# Reshaping an antibody Fv against a Methylotenera UPF0029 protein

The target was a UPF0029 domain-containing protein from Methylotenera sp., possibly just one domain of it. The site was largely helical and included the end of the chain.

Target: MALDAAKIGDFVEMQTVQLTIDYKQMDYLTRVLAKCNGTIVDKAFKERIDLLVTLPANEVESFLSRFAL

Starting Fv: VH: QVHLVQSGSELKKPGASVKVSCKASGYTFTSHNTKWVRQAPGQGLEWMGWIDPKLGEEAYAQGFTGRFVFSLDTSVDTAFLEISSLKTEDTGIYYCATFIVKPGPGPSLEPNEFDVWGRGTLVTVSS VL: QSVLTQPPSASGTPGQSVNISCSGSSSIIRDNEVYWYQQLPGTAPKLLIYRNNKRASGVPDRFSGSKSDTSASLAISGLRSEDEADYYCATLDFDLGEALFGGGTKLTVL

Structure prediction before any mutation:
Amino acid sequence: MALDAAKIGDFVEMQTVQLTIDYKQMDYLTRVLAKCNGTIVDKAFKERIDLLVTLPANEVESFLSRFAL
Amino acid sequence: QVHLVQSGSELKKPGASVKVSCKASGYTFTSHNTKWVRQAPGQGLEWMGWIDPKLGEEAYAQGFTGRFVFSLDTSVDTAFLEISSLKTEDTGIYYCATFIVKPGPGPSLEPNEFDVWGRGTLVTVSS
Amino acid sequence: QSVLTQPPSASGTPGQSVNISCSGSSSIIRDNEVYWYQQLPGTAPKLLIYRNNKRASGVPDRFSGSKSDTSASLAISGLRSEDEADYYCATLDFDLGEALFGGGTKLTVL
């Protein structure tokens, strides 16, 4: 298997985002976050779900824009 | 800046089809979903559903799962709504919309959230 | 048919305050985020309030939102003639591919 070498000077700035969602949104959020190359760092299950996620900074607009009407 | 330009008014007979276009500009079209909303004359807003180029998914609200089809042409940043087998009760204004979250200006950095709507396309279905 | 109930009309005089209510079940109001839209005559809707109580970009602070388990409220203080419009509450249900709109409230500024 060939491995791609990372280019010197390439940089992906990561950002941590906190959000609160309804339980019904969890599967949708998971699919969106995966498409944004992000991961869930922490979650707390209350009446709603509090999430802490990390993703590339240039994906934050796309990710957050999907959790409004 | 950011706007959605919808195609012009349509006058159709029952049983015909119509295709409404919604051309996006000023944002990365493939990074956002497009929502569709109907408003019958003198009535309130009705949610129709959405289509998402990033997920490759669409969803239709109850009542819109048969004759209504959302589609995209990402080469020209355009969303489409097609309505087949038109009925007189399909008469109304059809809006496309998207929601955008941007970082806030200045030291607070609070995100700005706003929506963008097309001006609407009037579809009149009359015998 | 709307499962979010709004009064069909409301009125006030310039400078006064008005509240527009939006009623529904707790599974609709409490468990989802509430949004408010303004529709000026002959124009597309515009977002005023998202996530229950946050103002959209460019919306003056005389508009505010609040909610309880079965009701949401849009408060408009310092009424102006340009506030005469239709106002809609909405909730979002991504799993069903639906937002639910209230029936709308026509606000008249006398």

All structures and binding changes were computed, not measured. Numbering runs sequentially along each chain; binder residues are marked VH or VL, and unmarked residues are the target's. Each step was made on, and compared with, the template: the best design so far.

## Step 1: VL p.Phe94Ala + p.Ala99Leu

VL Phe94 had rested against Gln25 and Tyr28, while VL Ala99 grazed Leu69. The variant, modelled with the target, seemed a weaker binder. No reliable pose emerged; losing the aromatic surface may have contributed.

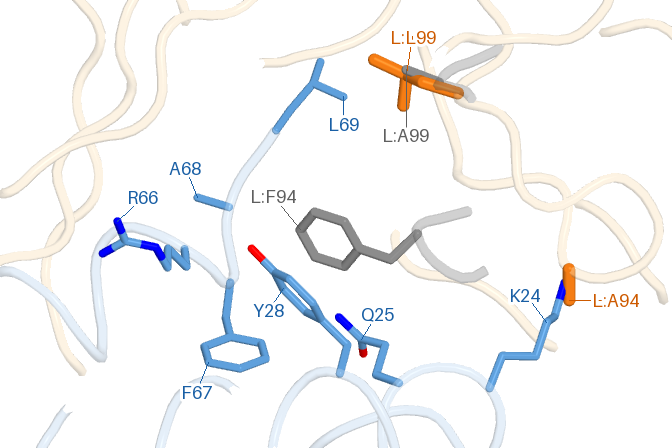
VL p.Phe94Ala + p.Ala99Leu overlaid near Gln25, Tyr28 and Leu69, with old side chains gray, new ones orange and target residues blue. Here and below, any dashes link polar atoms that lie close in one sampled model; the text goes by what most predictions agree on, which may be fewer bonds.

## Step 2: VH p.Ser31Phe + p.Asp52Leu

VH Ser31 had hydrogen-bonded through its backbone to Ser62 and Arg66, and VH Asp52 formed a salt bridge with Arg66. This binder was predicted to underperform the template badly. Its placement was uncertain, but leucine could not supply the charge pairing.

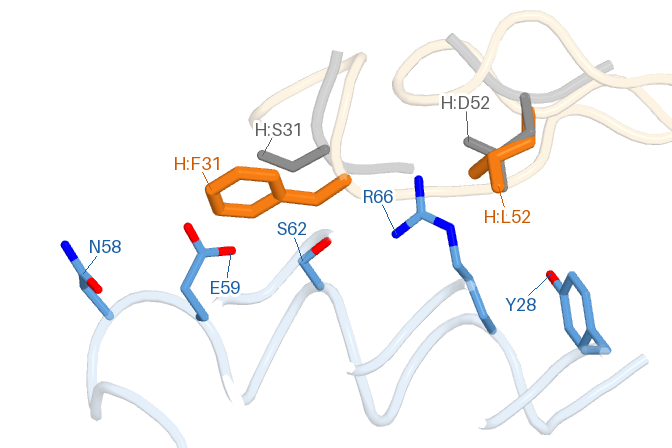
VH p.Ser31Phe + p.Asp52Leu overlaid near Ser62 and Arg66.

## Step 3: VH p.Asp52Ser + VL p.Tyr35Glu

VH Asp52 had paired with Arg66, and VL Tyr35 lay against Ala68 and Leu69. Predicted affinity was severely compromised. No dependable pose formed, perhaps because a salt bridge and a nonpolar contact were removed together.

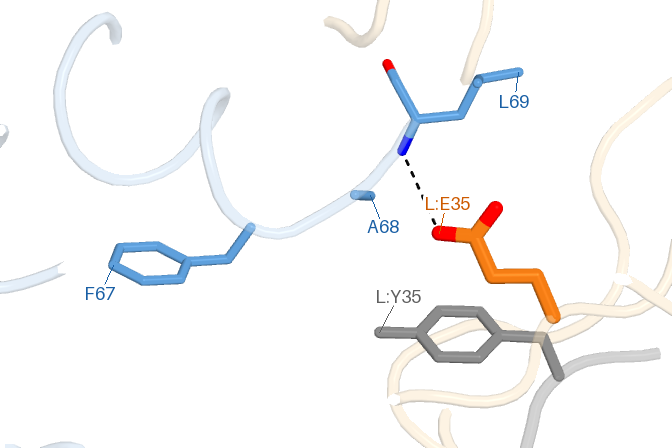
VL p.Tyr35Glu beside Ala68 and Leu69.

## Step 4: VH p.Phe99Leu + VL p.Tyr35Lys + p.Phe94Met

VH Phe99 had touched Ser65 and Ala68, VL Tyr35 Ala68 and Leu69, and VL Phe94 Gln25 and Tyr28. The modelled variant appeared to bind more weakly. The pose shifted: VL Met94 met Arg48, and VH Leu99 and VL Lys35 hydrogen-bonded to Ser65 and Leu69, respectively. Framework packing on Leu69 disappeared, possibly outweighing those gains.

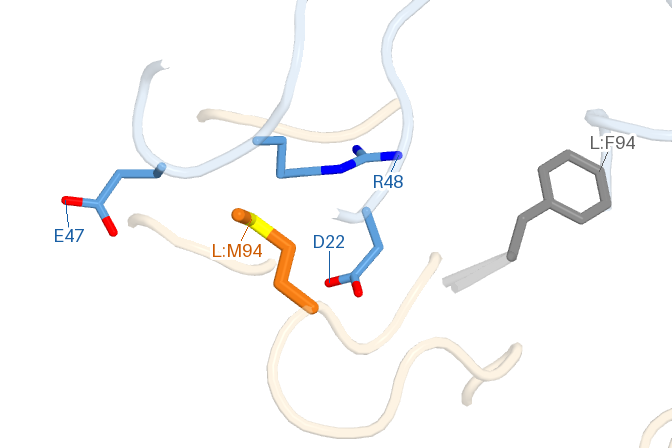
VL p.Phe94Met near Asp22, Glu47 and Arg48, with the old binder overlaid.

## Step 5: VH p.Asn33Val + VL p.Ala99Val

VH Asn33 had only brushed Tyr28 and Arg66, and VL Ala99 Leu69. This binder was predicted to outperform the template and replaced it. VH Val33 packed against Arg66 and VL Val99 against Leu69, while VH Lys102 gained a salt bridge to Glu61. The compact, branched side chains probably filled loose spaces.

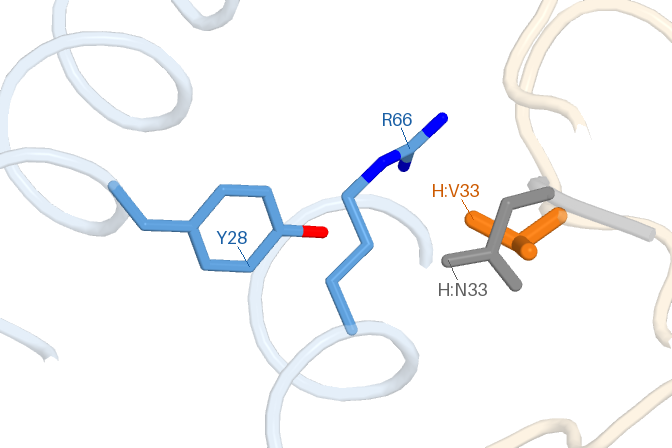
VH p.Asn33Val beside Tyr28 and Arg66.

## Step 6: VH p.Ser31Glu + VL p.Tyr35Asp

The VH Ser31 backbone had bonded to Ser62 and Arg66, and VL Tyr35 touched Leu69. Computed affinity fell sharply. VH Glu31 kept those bonds but approached the like-charged Glu59, and VH His32 lost Glu61. VL Asp35 still touched Leu69, though a small acid was probably a poor partner for leucine.

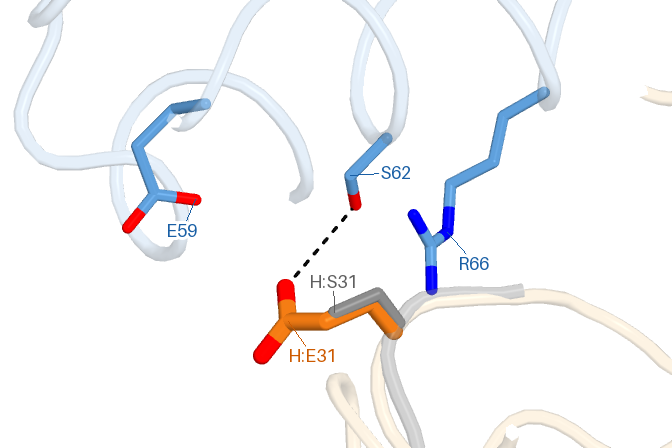
VH p.Ser31Glu near Glu59, Ser62 and Arg66.

## Step 7: VH p.Lys102Met + VL p.Leu92Ile

VH Lys102 had packed and paired with Glu61; VL Leu92 skimmed Gln25 and Leu69. In the model, the variant seemed a weaker binder. VL Ile92 settled against Leu69, but neutral VH Met102 scarcely reached Glu61, which VH His32 and VH Ile100 also released. Losing that cluster was the likely cost.

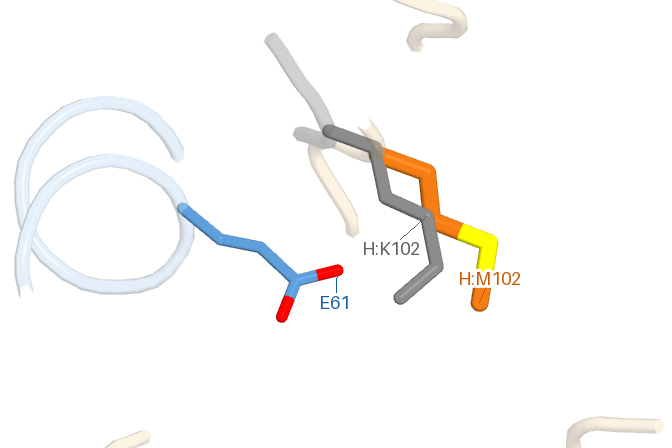
VH p.Lys102Met beside Glu61.

## Step 8: VH p.Lys54Tyr + p.Leu55Gln + VL p.Leu92Asn

VH Lys54 had paired with Glu59 and touched Lys35, Cys36 and Arg66. VH Leu55 lay across Tyr28, Arg31, Val32 and Lys35, and VL Leu92 skimmed Gln25 and Leu69. This binder was predicted to fall far behind the template. Its pose was unresolved; removing a charge and greasy surface plausibly undermined CDR-H2's grip.

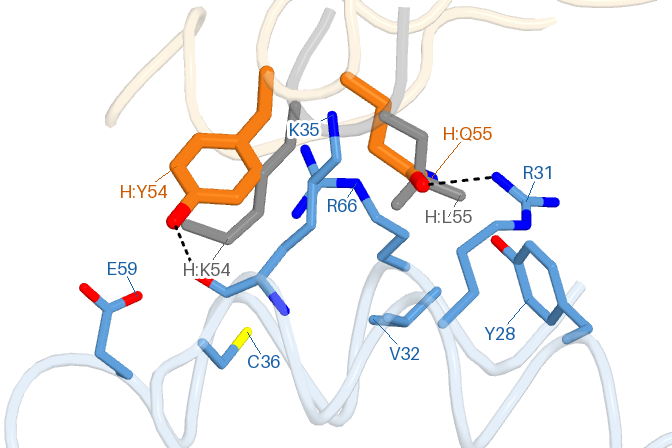
VH p.Lys54Tyr + p.Leu55Gln near Val32, Lys35 and Glu59.

## Step 9: VH p.Ile100Leu + p.Lys102Arg

Both old residues had touched Glu61, VH Lys102 through a salt bridge. Predicted affinity was compromised. VH Leu100 made no lasting contact and VH Arg102 only grazed Glu61, suggesting that shape mattered as well as charge.

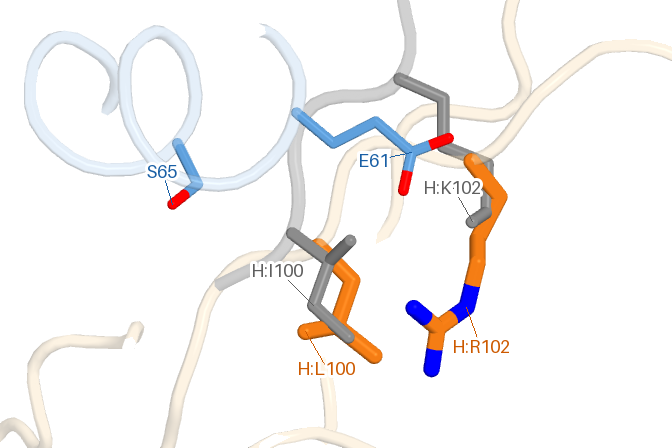
VH p.Ile100Leu + p.Lys102Arg near Glu61 and Ser65.

## Step 10: VH p.Ser31Asp + p.His32Tyr + p.Phe99Lys

VH Ser31 had bonded to Ser62 and Arg66, VH His32 to Glu61, and VH Phe99 covered Ala68 and Leu69. The modelled variant seemed a stronger binder and became the template. VH Tyr32 lay against Ser62 and Ser65, while VH Lys99 touched Ser65 and Ala68 and, like VL Tyr35, hydrogen-bonded to the Leu69 backbone. These gains apparently outweighed any repulsion between VH Asp31 and Glu59.

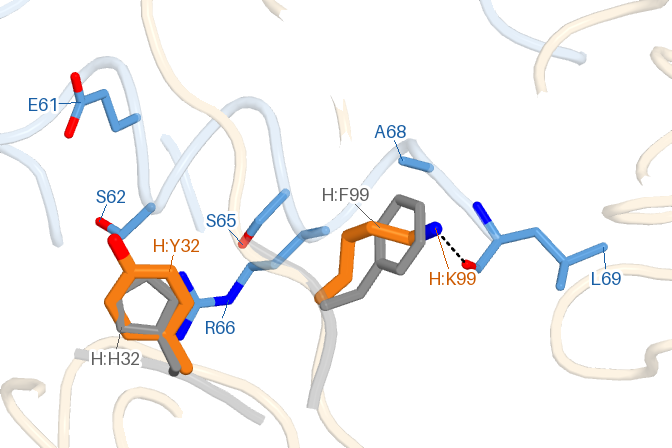
VH p.His32Tyr + p.Phe99Lys near Ser62, Ser65, Ala68 and Leu69.

## Step 11: VH p.Pro111Tyr + VL p.Leu92Met

VH Pro111 had barely reached Leu64, and VL Leu92 Leu69. This binder was predicted to surpass the template and was carried forward. VH Tyr111 covered Val60 and Leu64 and hydrogen-bonded to Gln15 on a strand; VL Met92 packed against Leu69. Both probably helped by reaching underused nonpolar surface.

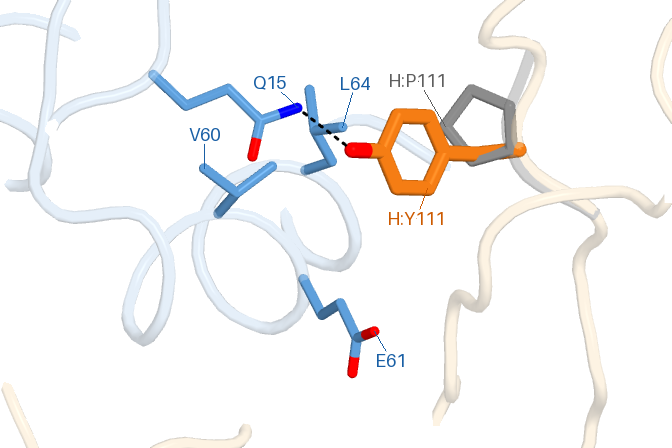
VH p.Pro111Tyr beside Gln15, Val60 and Leu64.

## Step 12: VH p.Lys99Ile + p.Pro103Val

VH Lys99 had rested on Ser65 and Ala68, and VH Pro103 brushed Glu61. Computed affinity declined. VH Ile99 kept both contacts and VH Val103 gained a backbone bond to Glu61, although packing elsewhere on Arg66, Cys36 and Glu61 thinned. The local contacts did not explain the decline.

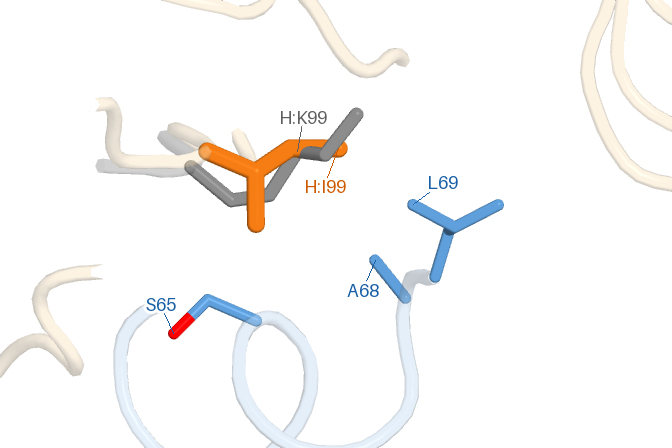
VH p.Lys99Ile near Ser65, Ala68 and Leu69.

## Step 13: VH p.Tyr32Ser + p.Asp52Glu + VL p.Phe94Ile

VH Tyr32 had covered Ser62 and Ser65, VH Asp52 paired with Arg66, and VL Phe94 touched Asp22 and Gln25. The variant was modelled as a much weaker binder. No convincing pose appeared; either lost ring, or the longer acid, could have been responsible.

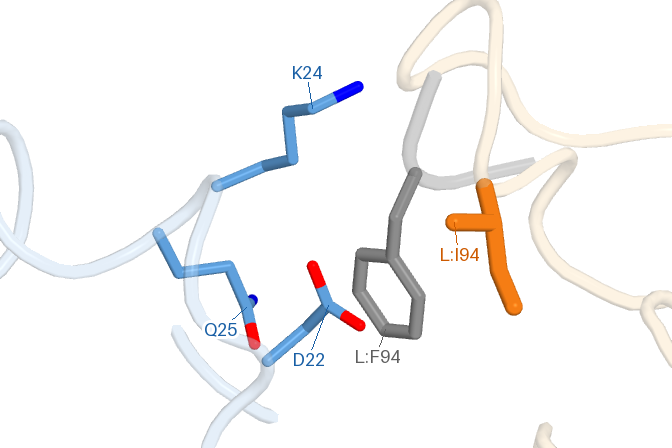
VL p.Phe94Ile overlaid near Asp22, Lys24 and Gln25.

## Step 14: VH p.Tyr32Asn + p.Glu113Asp

VH Tyr32 had lain against Ser62 and Ser65, and VH Glu113 against Ala68. This binder was predicted to trail the template widely. VH Asn32 hydrogen-bonded to Ser65, while VH Asp113 hardly reached Ala68. The shorter side chains probably gave up too much packing.

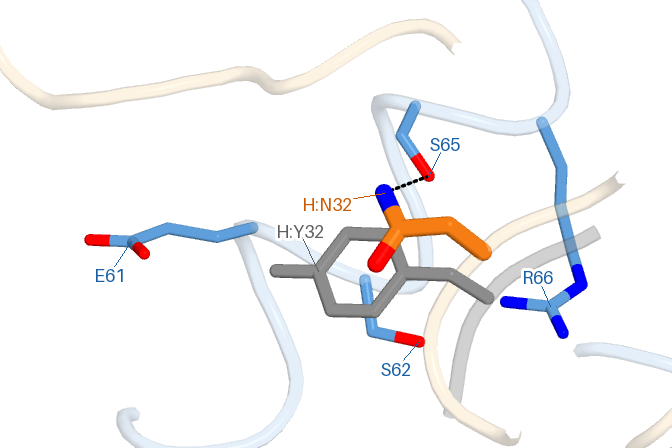
VH p.Tyr32Asn near Ser62 and Ser65.

## Step 15: VH p.Asp52Asn + VL p.Tyr35Gly

VH Asp52 had paired with Arg66; VL Tyr35 packed against Leu69 and bonded to its backbone. Predicted affinity was heavily compromised. The pose was indeterminate, plausibly because asparagine lacked the charge and glycine any side chain.

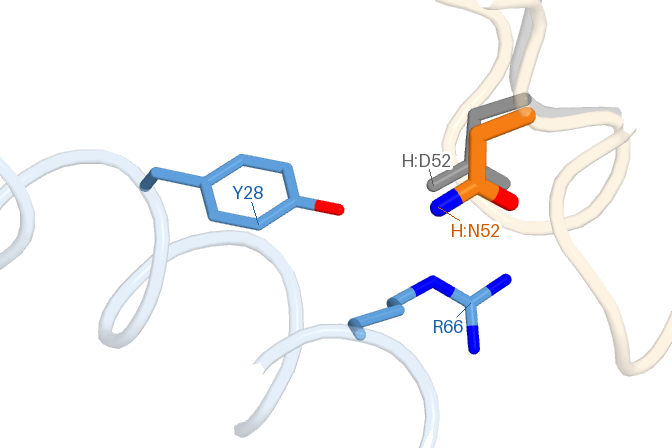
VH p.Asp52Asn overlaid near Tyr28 and Arg66.

## Step 16: VH p.Asp52Ser + VL p.Val99Pro

VH Asp52 had held Arg66, and VL Val99 touched Leu69. The modelled variant seemed far weaker. VL Pro99 retained its contact, but VH Ser52 merely grazed Arg66 and VH Tyr111 lost its bond to Gln15. The missing salt bridge was the likeliest cause.

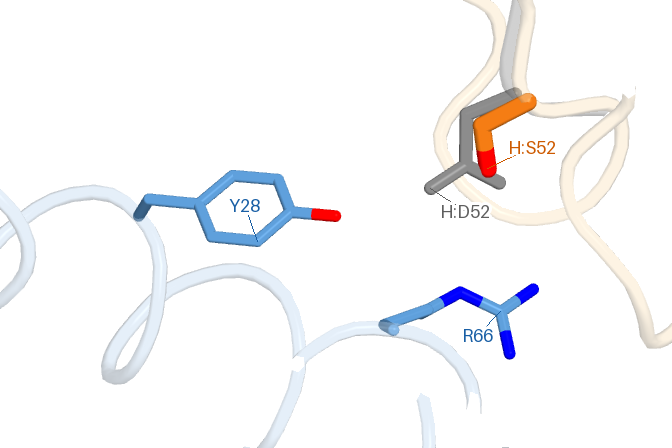
VH p.Asp52Ser beside Tyr28 and Arg66.

## Step 17: VH p.Tyr111Arg + VL p.Tyr35Asp + p.Val99Lys

VH Tyr111 had engaged Gln15, Val60 and Leu64, while VL Tyr35 and VL Val99 flanked Leu69. This binder was predicted to underperform the template greatly. VH Arg111 kept Leu64 and bonded to the Gln18 backbone, VL Lys99 packed and bonded with Leu69, and VL Asp35 lost steady contact. The new bonds apparently could not replace two tyrosines.

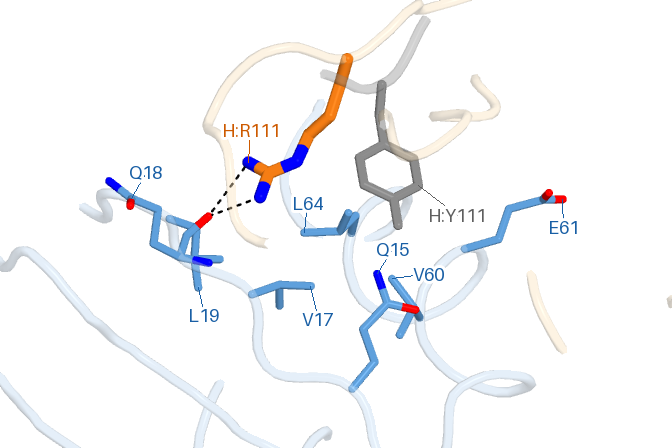
VH p.Tyr111Arg near Gln15, Gln18, Val60 and Leu64.

## What the predictions favored

The best design came from step 11, with a confidently modelled interface and far better predicted binding than the start. It carried VH p.Ser31Asp + p.His32Tyr + p.Asn33Val + p.Phe99Lys + p.Pro111Tyr and VL p.Leu92Met + p.Ala99Val.

Final Fv: VH: QVHLVQSGSELKKPGASVKVSCKASGYTFTDYVTKWVRQAPGQGLEWMGWIDPKLGEEAYAQGFTGRFVFSLDTSVDTAFLEISSLKTEDTGIYYCATKIVKPGPGPSLEYNEFDVWGRGTLVTVSS VL: QSVLTQPPSASGTPGQSVNISCSGSSSIIRDNEVYWYQQLPGTAPKLLIYRNNKRASGVPDRFSGSKSDTSASLAISGLRSEDEADYYCATMDFDLGEVLFGGGTKLTVL

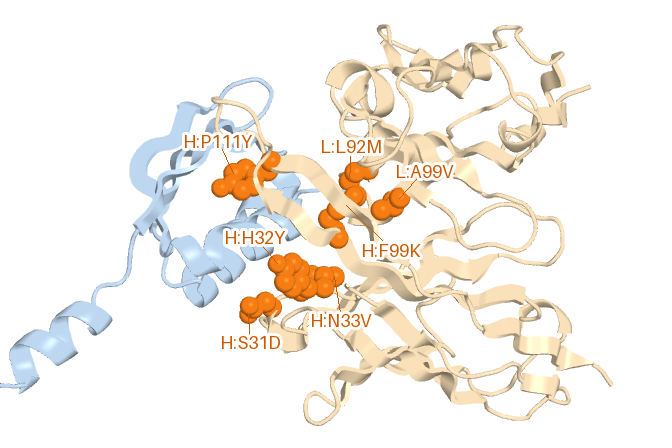
The final complex, with the target pale blue, the binder pale orange and replaced side chains as orange spheres.

No replacement was tested alone, so individual roles remained inferences. The predictions favored matched charges: VH Asp52 for Arg66, VH Lys54 for Glu59 and VH Lys102 for Glu61. They favored enclosing Leu69 with VL Tyr35, VL Met92 and VL Val99, while hydrogen-bonding to its backbone.

Aromatic rings suited VH 32 over Ser62 and Ser65, VH 111 over Val60 and Leu64, and VL 94 beside Gln25. Aliphatic side chains suited VH 33 against Arg66 and VH 55 against Val32.

The changes to avoid were shrinking those rings, placing an acid at VL 35, and disturbing the salt bridges. Every variant that replaced VH Asp52, even with glutamate or asparagine, was predicted to bind far worse.